The target is a STAS/SEC14 domain-containing protein from Bacteriovoracales.

Target sequence: MFEVKESSANYLDVKVTGKVDKAEYRKILTELEDKLKFTDEVDLLVDMSDLDKMTFGAMWEDLKFDVKNFRVIRKFAIIGNEDDRGVLATISEPFVTDEARFFPISKVESARSWIK

Starting nanobody, numbered sequentially along the chain: QVQLQESGGGLVQAGGSLTLSCAVSGLTSSDVILGWFRQAPGKEREFVAAITLRGGSTYYTDSVKGRFTISRDNAKNTVFLQMNSLKPEDTAVYYCAAFEFKIDDETGRIRGYEYWGQGTQVTVSS

Backbone model:
């Protein structure tokens, strides 16, 4: 499930909880596409700290087509559990034009300070 | 200088089993995902299974769940794919891959590196 925490002209802040399927992250991509009608790049923060399960395979396969042509994220902040850093890093890297960063849950304020 | 070497492929009858091995060397980070991918004739390469070095979490594509098991041996830097109940549609070249991330402890900055083996053929006859 995706929950939009903040949305502005060039910034999107979302929280992901539970299991994520293709239809759900497609909604986030649609919101990004809508912003890109009025700005060249978007800053994105995704909080994945309450993500119950996410299969690397499902994300890798689905994101291959959606992500290759979607390099419009200027700064990408990922908040998540330390044990999942590698998986979370894999998801974010194809999107960015400037920089992606990982933040543990204890550093969520650092993530917001960096990206805003 | 990261090197990946697969072994263990071959010909097997449907219902049979095979174990693939991947010897991994040269990794300098613990933020690594090791995985198996496969490519059947005329199809795109697809994800099969992955294991994280940090935490040991495992991931599988739906078509292999309950039949394939990914594991690793920390002492020998070897990744295994145990394939049971093989079907003709499992016929493919199987590739070992490593996705290495260097994440800065102060800033969180992510740098990613991707490494692939040469592949090993698995053929499942009916």
């Amino acid at each position: 499930m995706f929950e939009v925490k903040e949305s502005s002209a060039n910034y999107l802040d979302v929280k992901v909880t539970g299991k994520v399927d293709k239809a759900e992250y497609r909604k986030i991509l649609t919101e990004l596409e809508d912003k890109l009608k009025f700005t060249d790049e978007v800053d994105l923060l995704v909080d994945m700290s309450d993500l119950d399960k996410m299969t690397f395979g499902a994300m890798w396969e689905d994101l291959k087509f959606d992500v290759k042509n979607f390099r419009v994220i200027r700064k990408f902040a990922i908040i998540g559990n330390e044990d999942d850093r590698g998986v979370l890093a894999t998801i974010s890297e194809p999107f960015v034009t400037d920089e992606a960063r990982f933040f543990p849950i204890s550093k969520v304020e650092s993530a917001r300070s960096w990206i805003k | 200088q990261v090197q990946l070497q697969e072994s263990g492929g071959g010909l097997v009858q449907a219902g049979g089993s095979l174990t693939l091995s991947c010897a991994v060397s040269g990794l300098t980070s613990s933020d690594v995902i090791l995985g198996w991918f496969r490519q059947a004739p005329g199809k795109e390469r697809e994800f099969v299974a992955a294991i994280t070095l940090r935490g040991g979490s495992t991931y599988y594509t739906d078509s292999v769940k309950g039949r394939f098991t990914i594991s690793r041996d920390n002492a020998k830097n070897t990744v295994f794919l145990q394939m049971n109940s093989l079907k003709p549609e499992d016929t493919a070249v199987y590739y070992c891959a490593a996705f290495e991330f260097k994440i800065d402890d102060e800033t969180g900055r992510i740098r990613g590196y991707e490494y692939w083996g040469q592949g090993t053929q698995v053929t499942v006859s009916s």

All structures and binding effects here are computed predictions, with no measurement behind them.

The first variant, T107Q/G108L/G112D, ranks far worse than the starting design and yields no reliable bound structure. Of these CDR3 residues, Thr107 and Gly112 only graze the target, while Gly108 makes a backbone hydrogen bond with target Phe102. Glycine allows backbone angles that leucine resists, so that bond may be at stake, but the three edits cannot be separated.

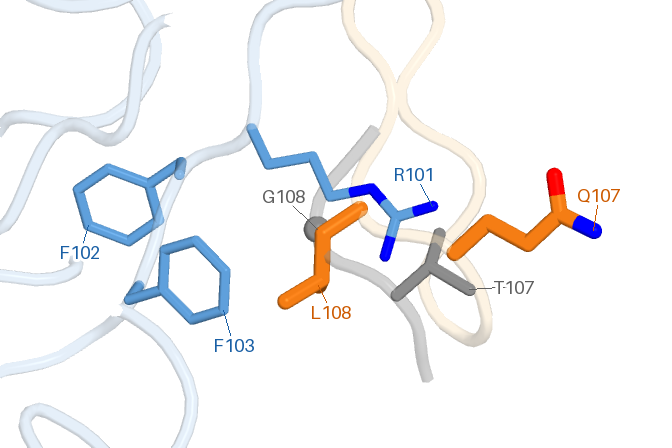
G108L and T107Q near target Arg101, Phe102 and Phe103, with old side chains in gray, new ones in orange and target residues in blue. These views use one predicted model apiece and draw its polar contacts as dashes; the discussion ignores those that don't recur across predictions.

F99R/T107E/E114T is predicted to weaken binding sharply, again leaving no dependable model of the complex. In the parent, still the starting design, Phe99 rests against target Trp60, whereas Thr107 and Glu114 make little or no contact. Putting a charge in place of an aromatic contact is a plausible cause, though the other edits may contribute.

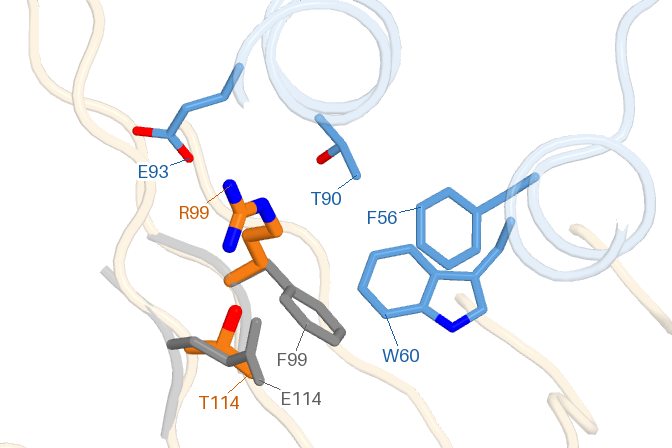
F99R and E114T laid onto the parent's pose, with target Phe56, Trp60, Thr90 and Glu93.

With F101N, the modelled interaction gets much stronger. The binder's Phe101 lies against Gly86, Ala89 and Thr90 on a target helix. Asparagine keeps the Ala89 contact and hydrogen bonds to the Gly86 backbone and to Thr90, while the binder's Phe99 also comes to touch Thr90. This patch seems to offer polar partners that a phenyl ring leaves unused. The variant becomes the parent.

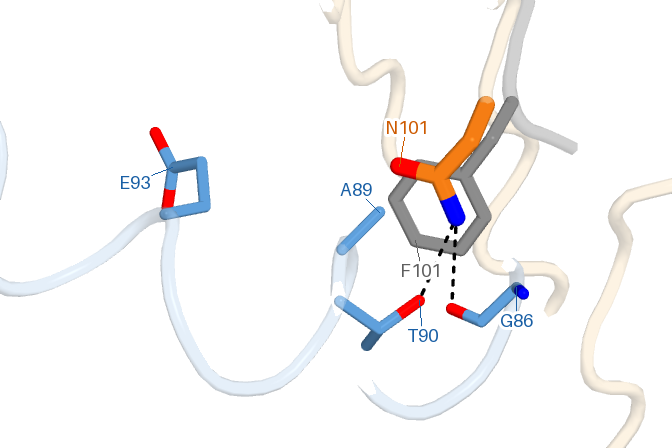
F101N beside target Gly86, Ala89, Thr90 and Glu93.

I103N is expected to reduce affinity greatly, and the variant cannot be placed on the target with confidence. The parent's Ile103 leans on target Arg85. Arginine has a hydrocarbon stem beneath its charged tip, which probably suits isoleucine better than a polar amide.

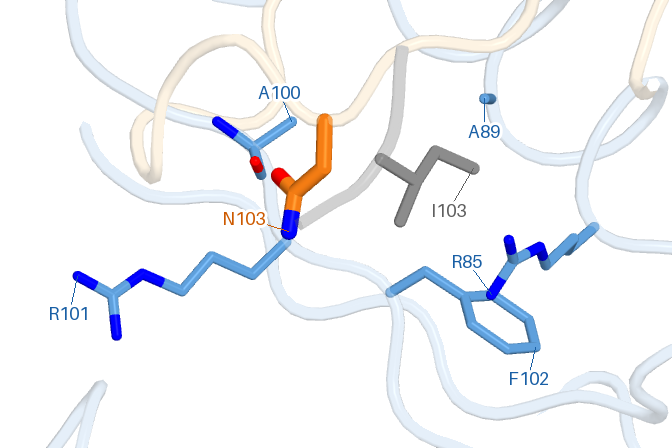
I103N laid onto the parent's pose, near target Arg85, Ala89 and Phe102.

I33L, in CDR1, is predicted to be neutral. Ile33 touches target Val87 and Thr90, and leucine keeps both while also reaching Trp60. The two side chains match in size and hydrophobicity, and the extra contact brings no clear benefit, so the parent stands.

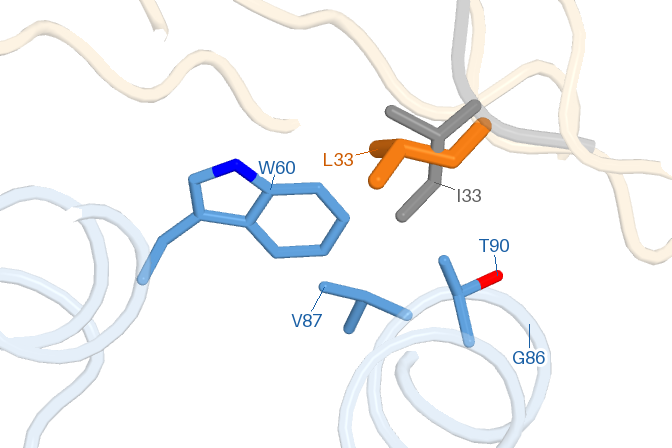
I33L among target Trp60, Gly86, Val87 and Thr90.

T52Y, in CDR2, ranks better. Thr52 only brushes target Val87, but tyrosine extends across Asp84, Gly86 and Val87 and hydrogen bonds to the Gly86 backbone. It appears to fill space that threonine is too short to use. Nearby, the binder's Asp31 gains contact with Gly86, and its Arg54 leaves target Asp83 for Arg85 and a salt bridge with Glu82. Tyr52 is carried forward alongside Asn101.

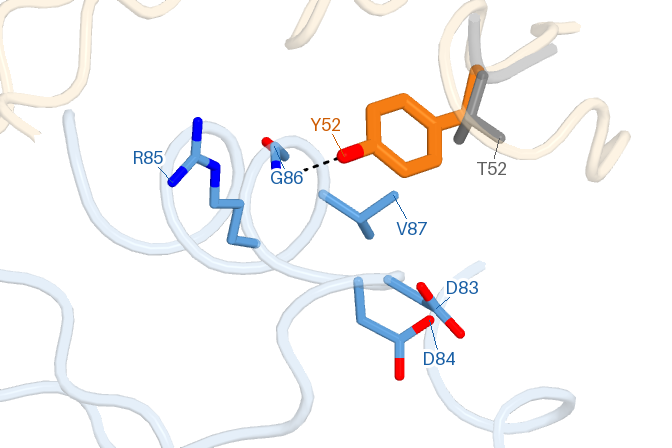
T52Y against the target stretch from Asp83 to Val87.

F99L is predicted to be strongly deleterious, with no credible binding mode. In this parent, the binder's Phe99 contacts target Trp60, Lys64 and Thr90. Leucine is also hydrophobic, so the loss suggests that the size or flat face of the ring matters.

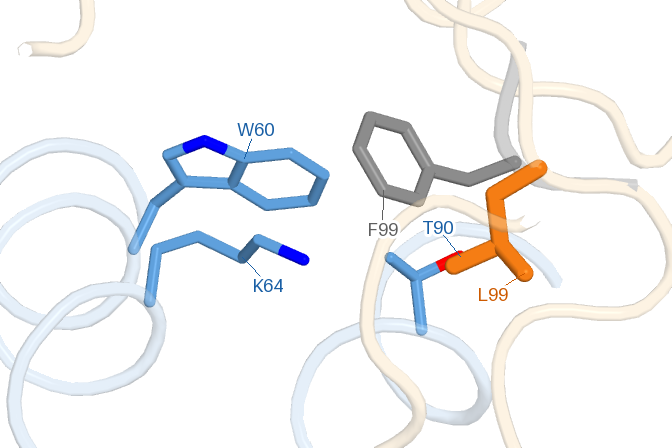
F99L laid onto the parent's pose, with target Trp60, Lys64 and Thr90.

G55D ranks about level with the parent. The binder's Gly55 has no steady partner, and aspartate finds only the like charge of target Asp84 nearby. The neighbouring Arg54 shifts back to target Asp83, giving up Glu82 and Arg85. The acid seems tolerated but unrewarded here, and the edit is not kept.

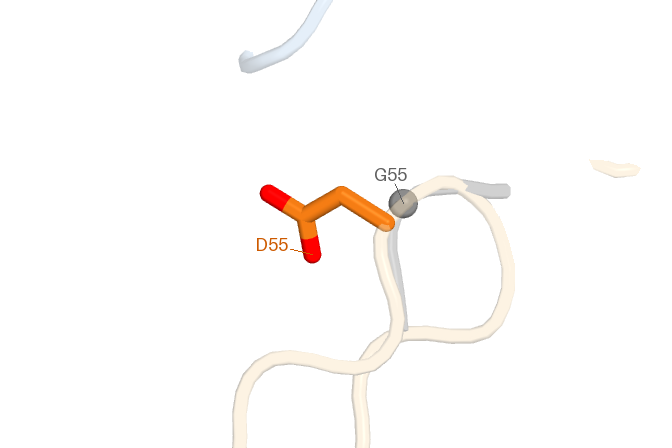
G55D, with no target residue close enough to be drawn.

I33L/G55D/Y59T is expected to enhance affinity. The binder's Tyr59 rests on target Phe56 and Gly57; threonine keeps those contacts, adds Met54, and hydrogen bonds to the backbones of Met54 and Gly57. Asp55, though still near target Asp84, now forms a salt bridge with Lys53. Leu33 touches target Phe56 and Trp60, where isoleucine touches Trp60, Val87 and Thr90.

Elsewhere, the binder's Tyr52 reaches Lys53, its Arg54 trades the Glu82 salt bridge for one with Asp83, and its Thr61 loses a hydrogen bond to target Glu61. Since I33L and G55D each look neutral alone, the smaller residue at 59 may let CDR2 settle closer, but Y59T is not tested separately and the gain belongs to the combination. All three edits enter the parent.

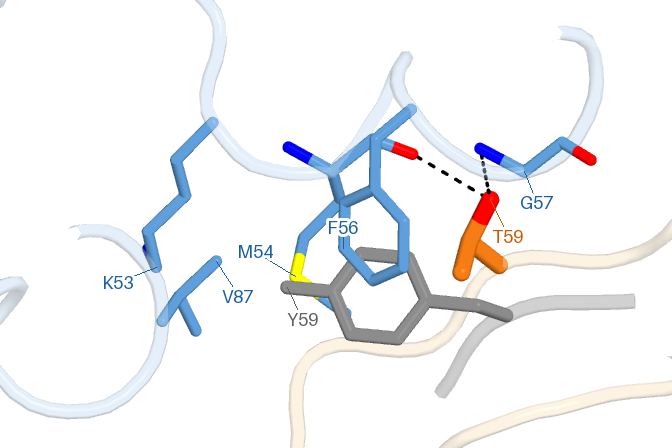
Y59T with target Lys53, Met54, Phe56, Gly57 and Val87.

R54H makes the modelled interaction much weaker. The binder's Arg54, despite lying near target Arg85, forms a salt bridge with Asp83 and a hydrogen bond to the Glu82 backbone. Histidine, shorter and mostly uncharged, holds no steady contact. The binder also loses its Asp31 salt bridge to Arg85 and its Tyr52 contact with Lys53, so the arginine may steady this whole edge of the interface.

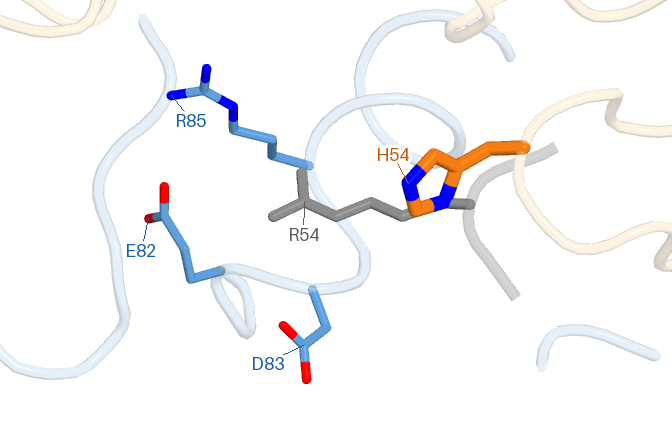
R54H facing target Glu82, Asp83 and Arg85.

L33F ranks far worse and gives no trustworthy complex. The parent's Leu33 fits against target Phe56 and Trp60. Those aromatic neighbours might seem to invite another ring, but a site that accepts isoleucine and leucine probably lacks room for phenylalanine.

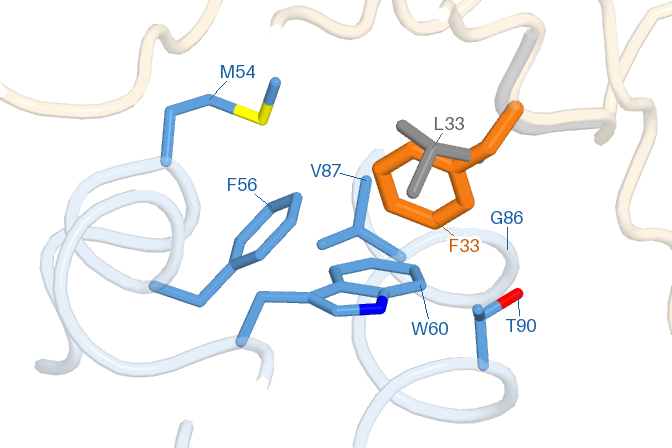
L33F laid onto the parent's pose, near target Phe56, Trp60, Val87 and Thr90.

For F99V, the prediction is a large loss of affinity, with no well-defined pose. The binder's Phe99 spans target Trp60 and Thr90, and valine is presumably too short to do so. As with leucine, hydrophobicity alone does not seem sufficient.

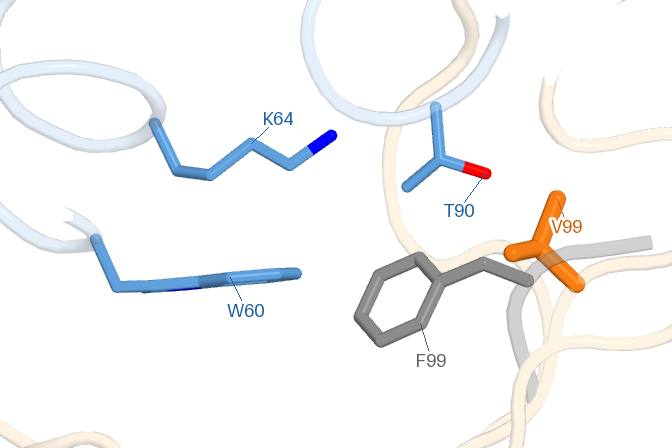
F99V laid onto the parent's pose, with target Trp60, Lys64 and Thr90.

F99Q is predicted to weaken binding severely, and its placement on the target is likewise uncertain. Glutamine has more reach than valine, but offers Trp60 and Thr90 a flexible polar chain in place of a broad ring. Every replacement tried at binder position 99 is consistent with a need for that aromatic surface.

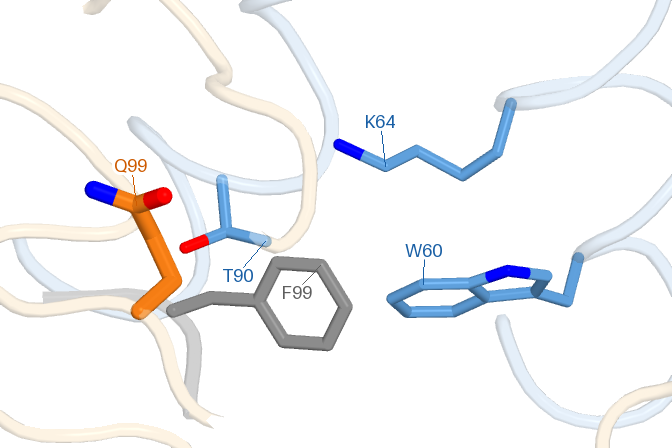
F99Q laid onto the parent's pose, beside target Trp60, Lys64 and Thr90.

D55N ranks worse. The binder's Asp55 pairs with target Lys53, whereas asparagine only skims Lys53, Asp83 and Asp84. Other binder contacts shift too: Tyr52 loses Lys53, and Leu33 moves from Phe56 toward Val87 and Thr90. Because the two side chains have nearly the same shape, the salt bridge appears to outweigh any repulsion from Asp84 in this parent.

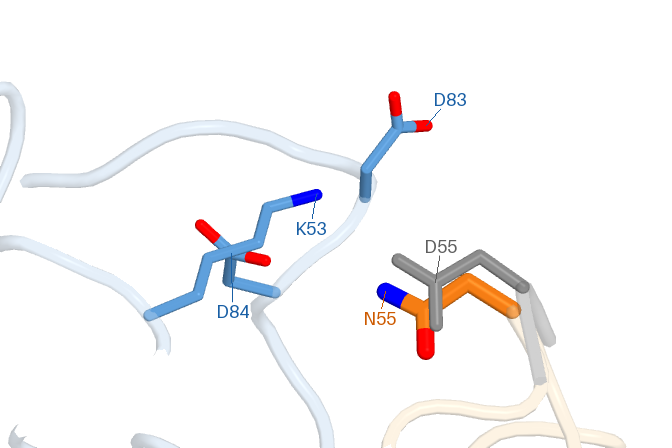
D55N near target Lys53, Asp83 and Asp84.

D31R/Y52N/I110F is expected to reduce affinity drastically, and no convincing bound arrangement emerges. Each edit alters a well-connected binder residue. Asp31 forms a salt bridge with target Arg85, which an arginine would tend to repel. Tyr52 covers target Lys53, Met54, Asp84, Gly86 and Val87, more than asparagine is likely to reach. Ile110 nestles against target Ala89, Ala100, Arg101 and Phe102, with a backbone hydrogen bond to Ala100, and a ring might crowd that site. Any or all could be responsible.

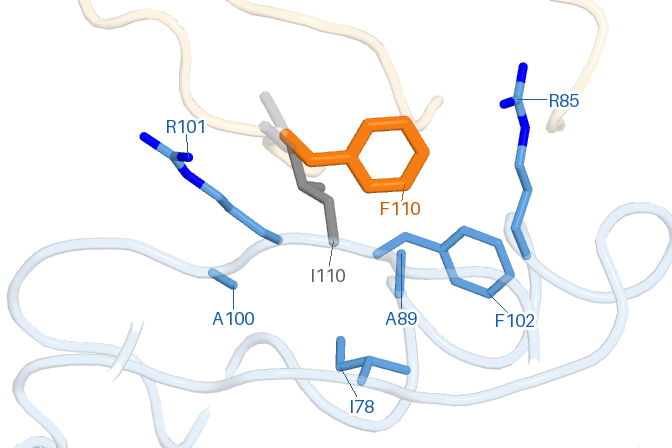
I110F laid onto the parent's pose, near target Ile78, Ala89, Ala100, Arg101 and Phe102.

N101F, which restores the starting residue, is predicted to be highly deleterious. The ring touches target Ala89, Thr90 and Glu93 but cannot make asparagine's hydrogen bonds to Gly86 and Thr90. The binder's CDR2 loosens as well, losing the Arg54 salt bridge to Asp83 and contacts with Lys53 and Met54. Asparagine is thus favored in two different backgrounds.

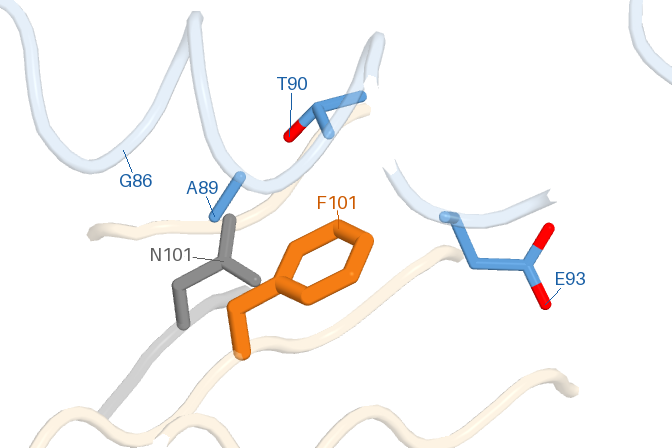
N101F beside target Gly86, Ala89, Thr90 and Glu93.

With T59S, the modelled interaction gets weaker. Serine keeps the hydrogen bond to the target's Met54 backbone and still touches Met54 and Phe56, but loses both its bond and its contact with Gly57. Threonine's methyl group probably adds packing and helps orient the hydroxyl. The parent keeps Thr59.

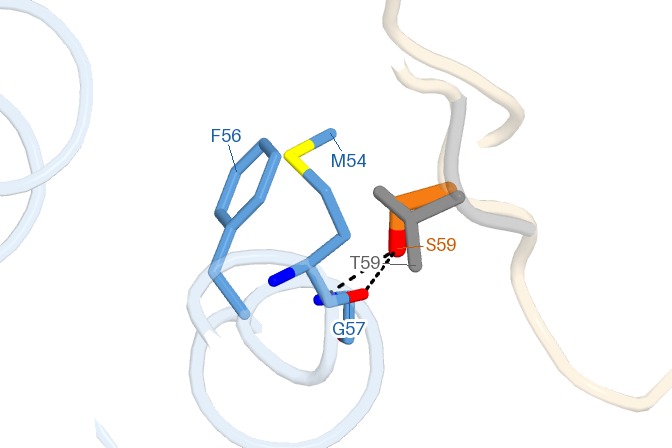
T59S next to target Met54, Phe56 and Gly57.

The best design overall is I33L/T52Y/G55D/Y59T/F101N, which ranks far better than the start and has a confidently predicted interface.

Final sequence: QVQLQESGGGLVQAGGSLTLSCAVSGLTSSDVLLGWFRQAPGKEREFVAAIYLRDGSTTYTDSVKGRFTISRDNAKNTVFLQMNSLKPEDTAVYYCAAFENKIDDETGRIRGYEYWGQGTQVTVSS

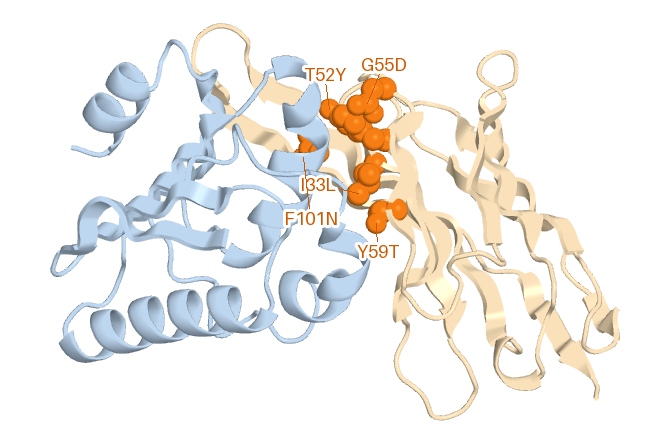
The final complex, with the target in pale blue, the binder in pale orange and side chains that differ from the start as orange spheres.

The predictions favor a binder that covers the target's hydrophobic patch at Phe56 and Trp60 with closely fitted side chains. That means phenylalanine at binder position 99 and a medium aliphatic residue at 33, with framework Phe37 and Phe47 also lying against Trp60. Beside this patch, the models favor side chains that hydrogen bond to the target backbone: asparagine at 101 for Gly86 and the Thr90 side chain, tyrosine at 52 for Asp83 and Gly86, and threonine at 59 for Met54 and Gly57.

Around the rim, the predictions favor complementary charges, with binder Arg54 facing Asp83 and, once Leu33 and Thr59 are present, Asp55 facing Lys53. Target Arg85 lies against the binder's hydrophobic Ile103 and pairs with its Asp31 and Asp105. The binder's Gly108 and Ile110 make backbone bonds to the target strand at Phe102 and Ala100. These two and Asp31 are changed only in combinations, and Asp105 not at all, so their individual importance is less certain.

The edits to avoid, by these predictions, are a non-aromatic residue at binder position 99, phenylalanine at 33 or 101, asparagine at 103, serine in place of Thr59, and removal of the charge at 54 or 55.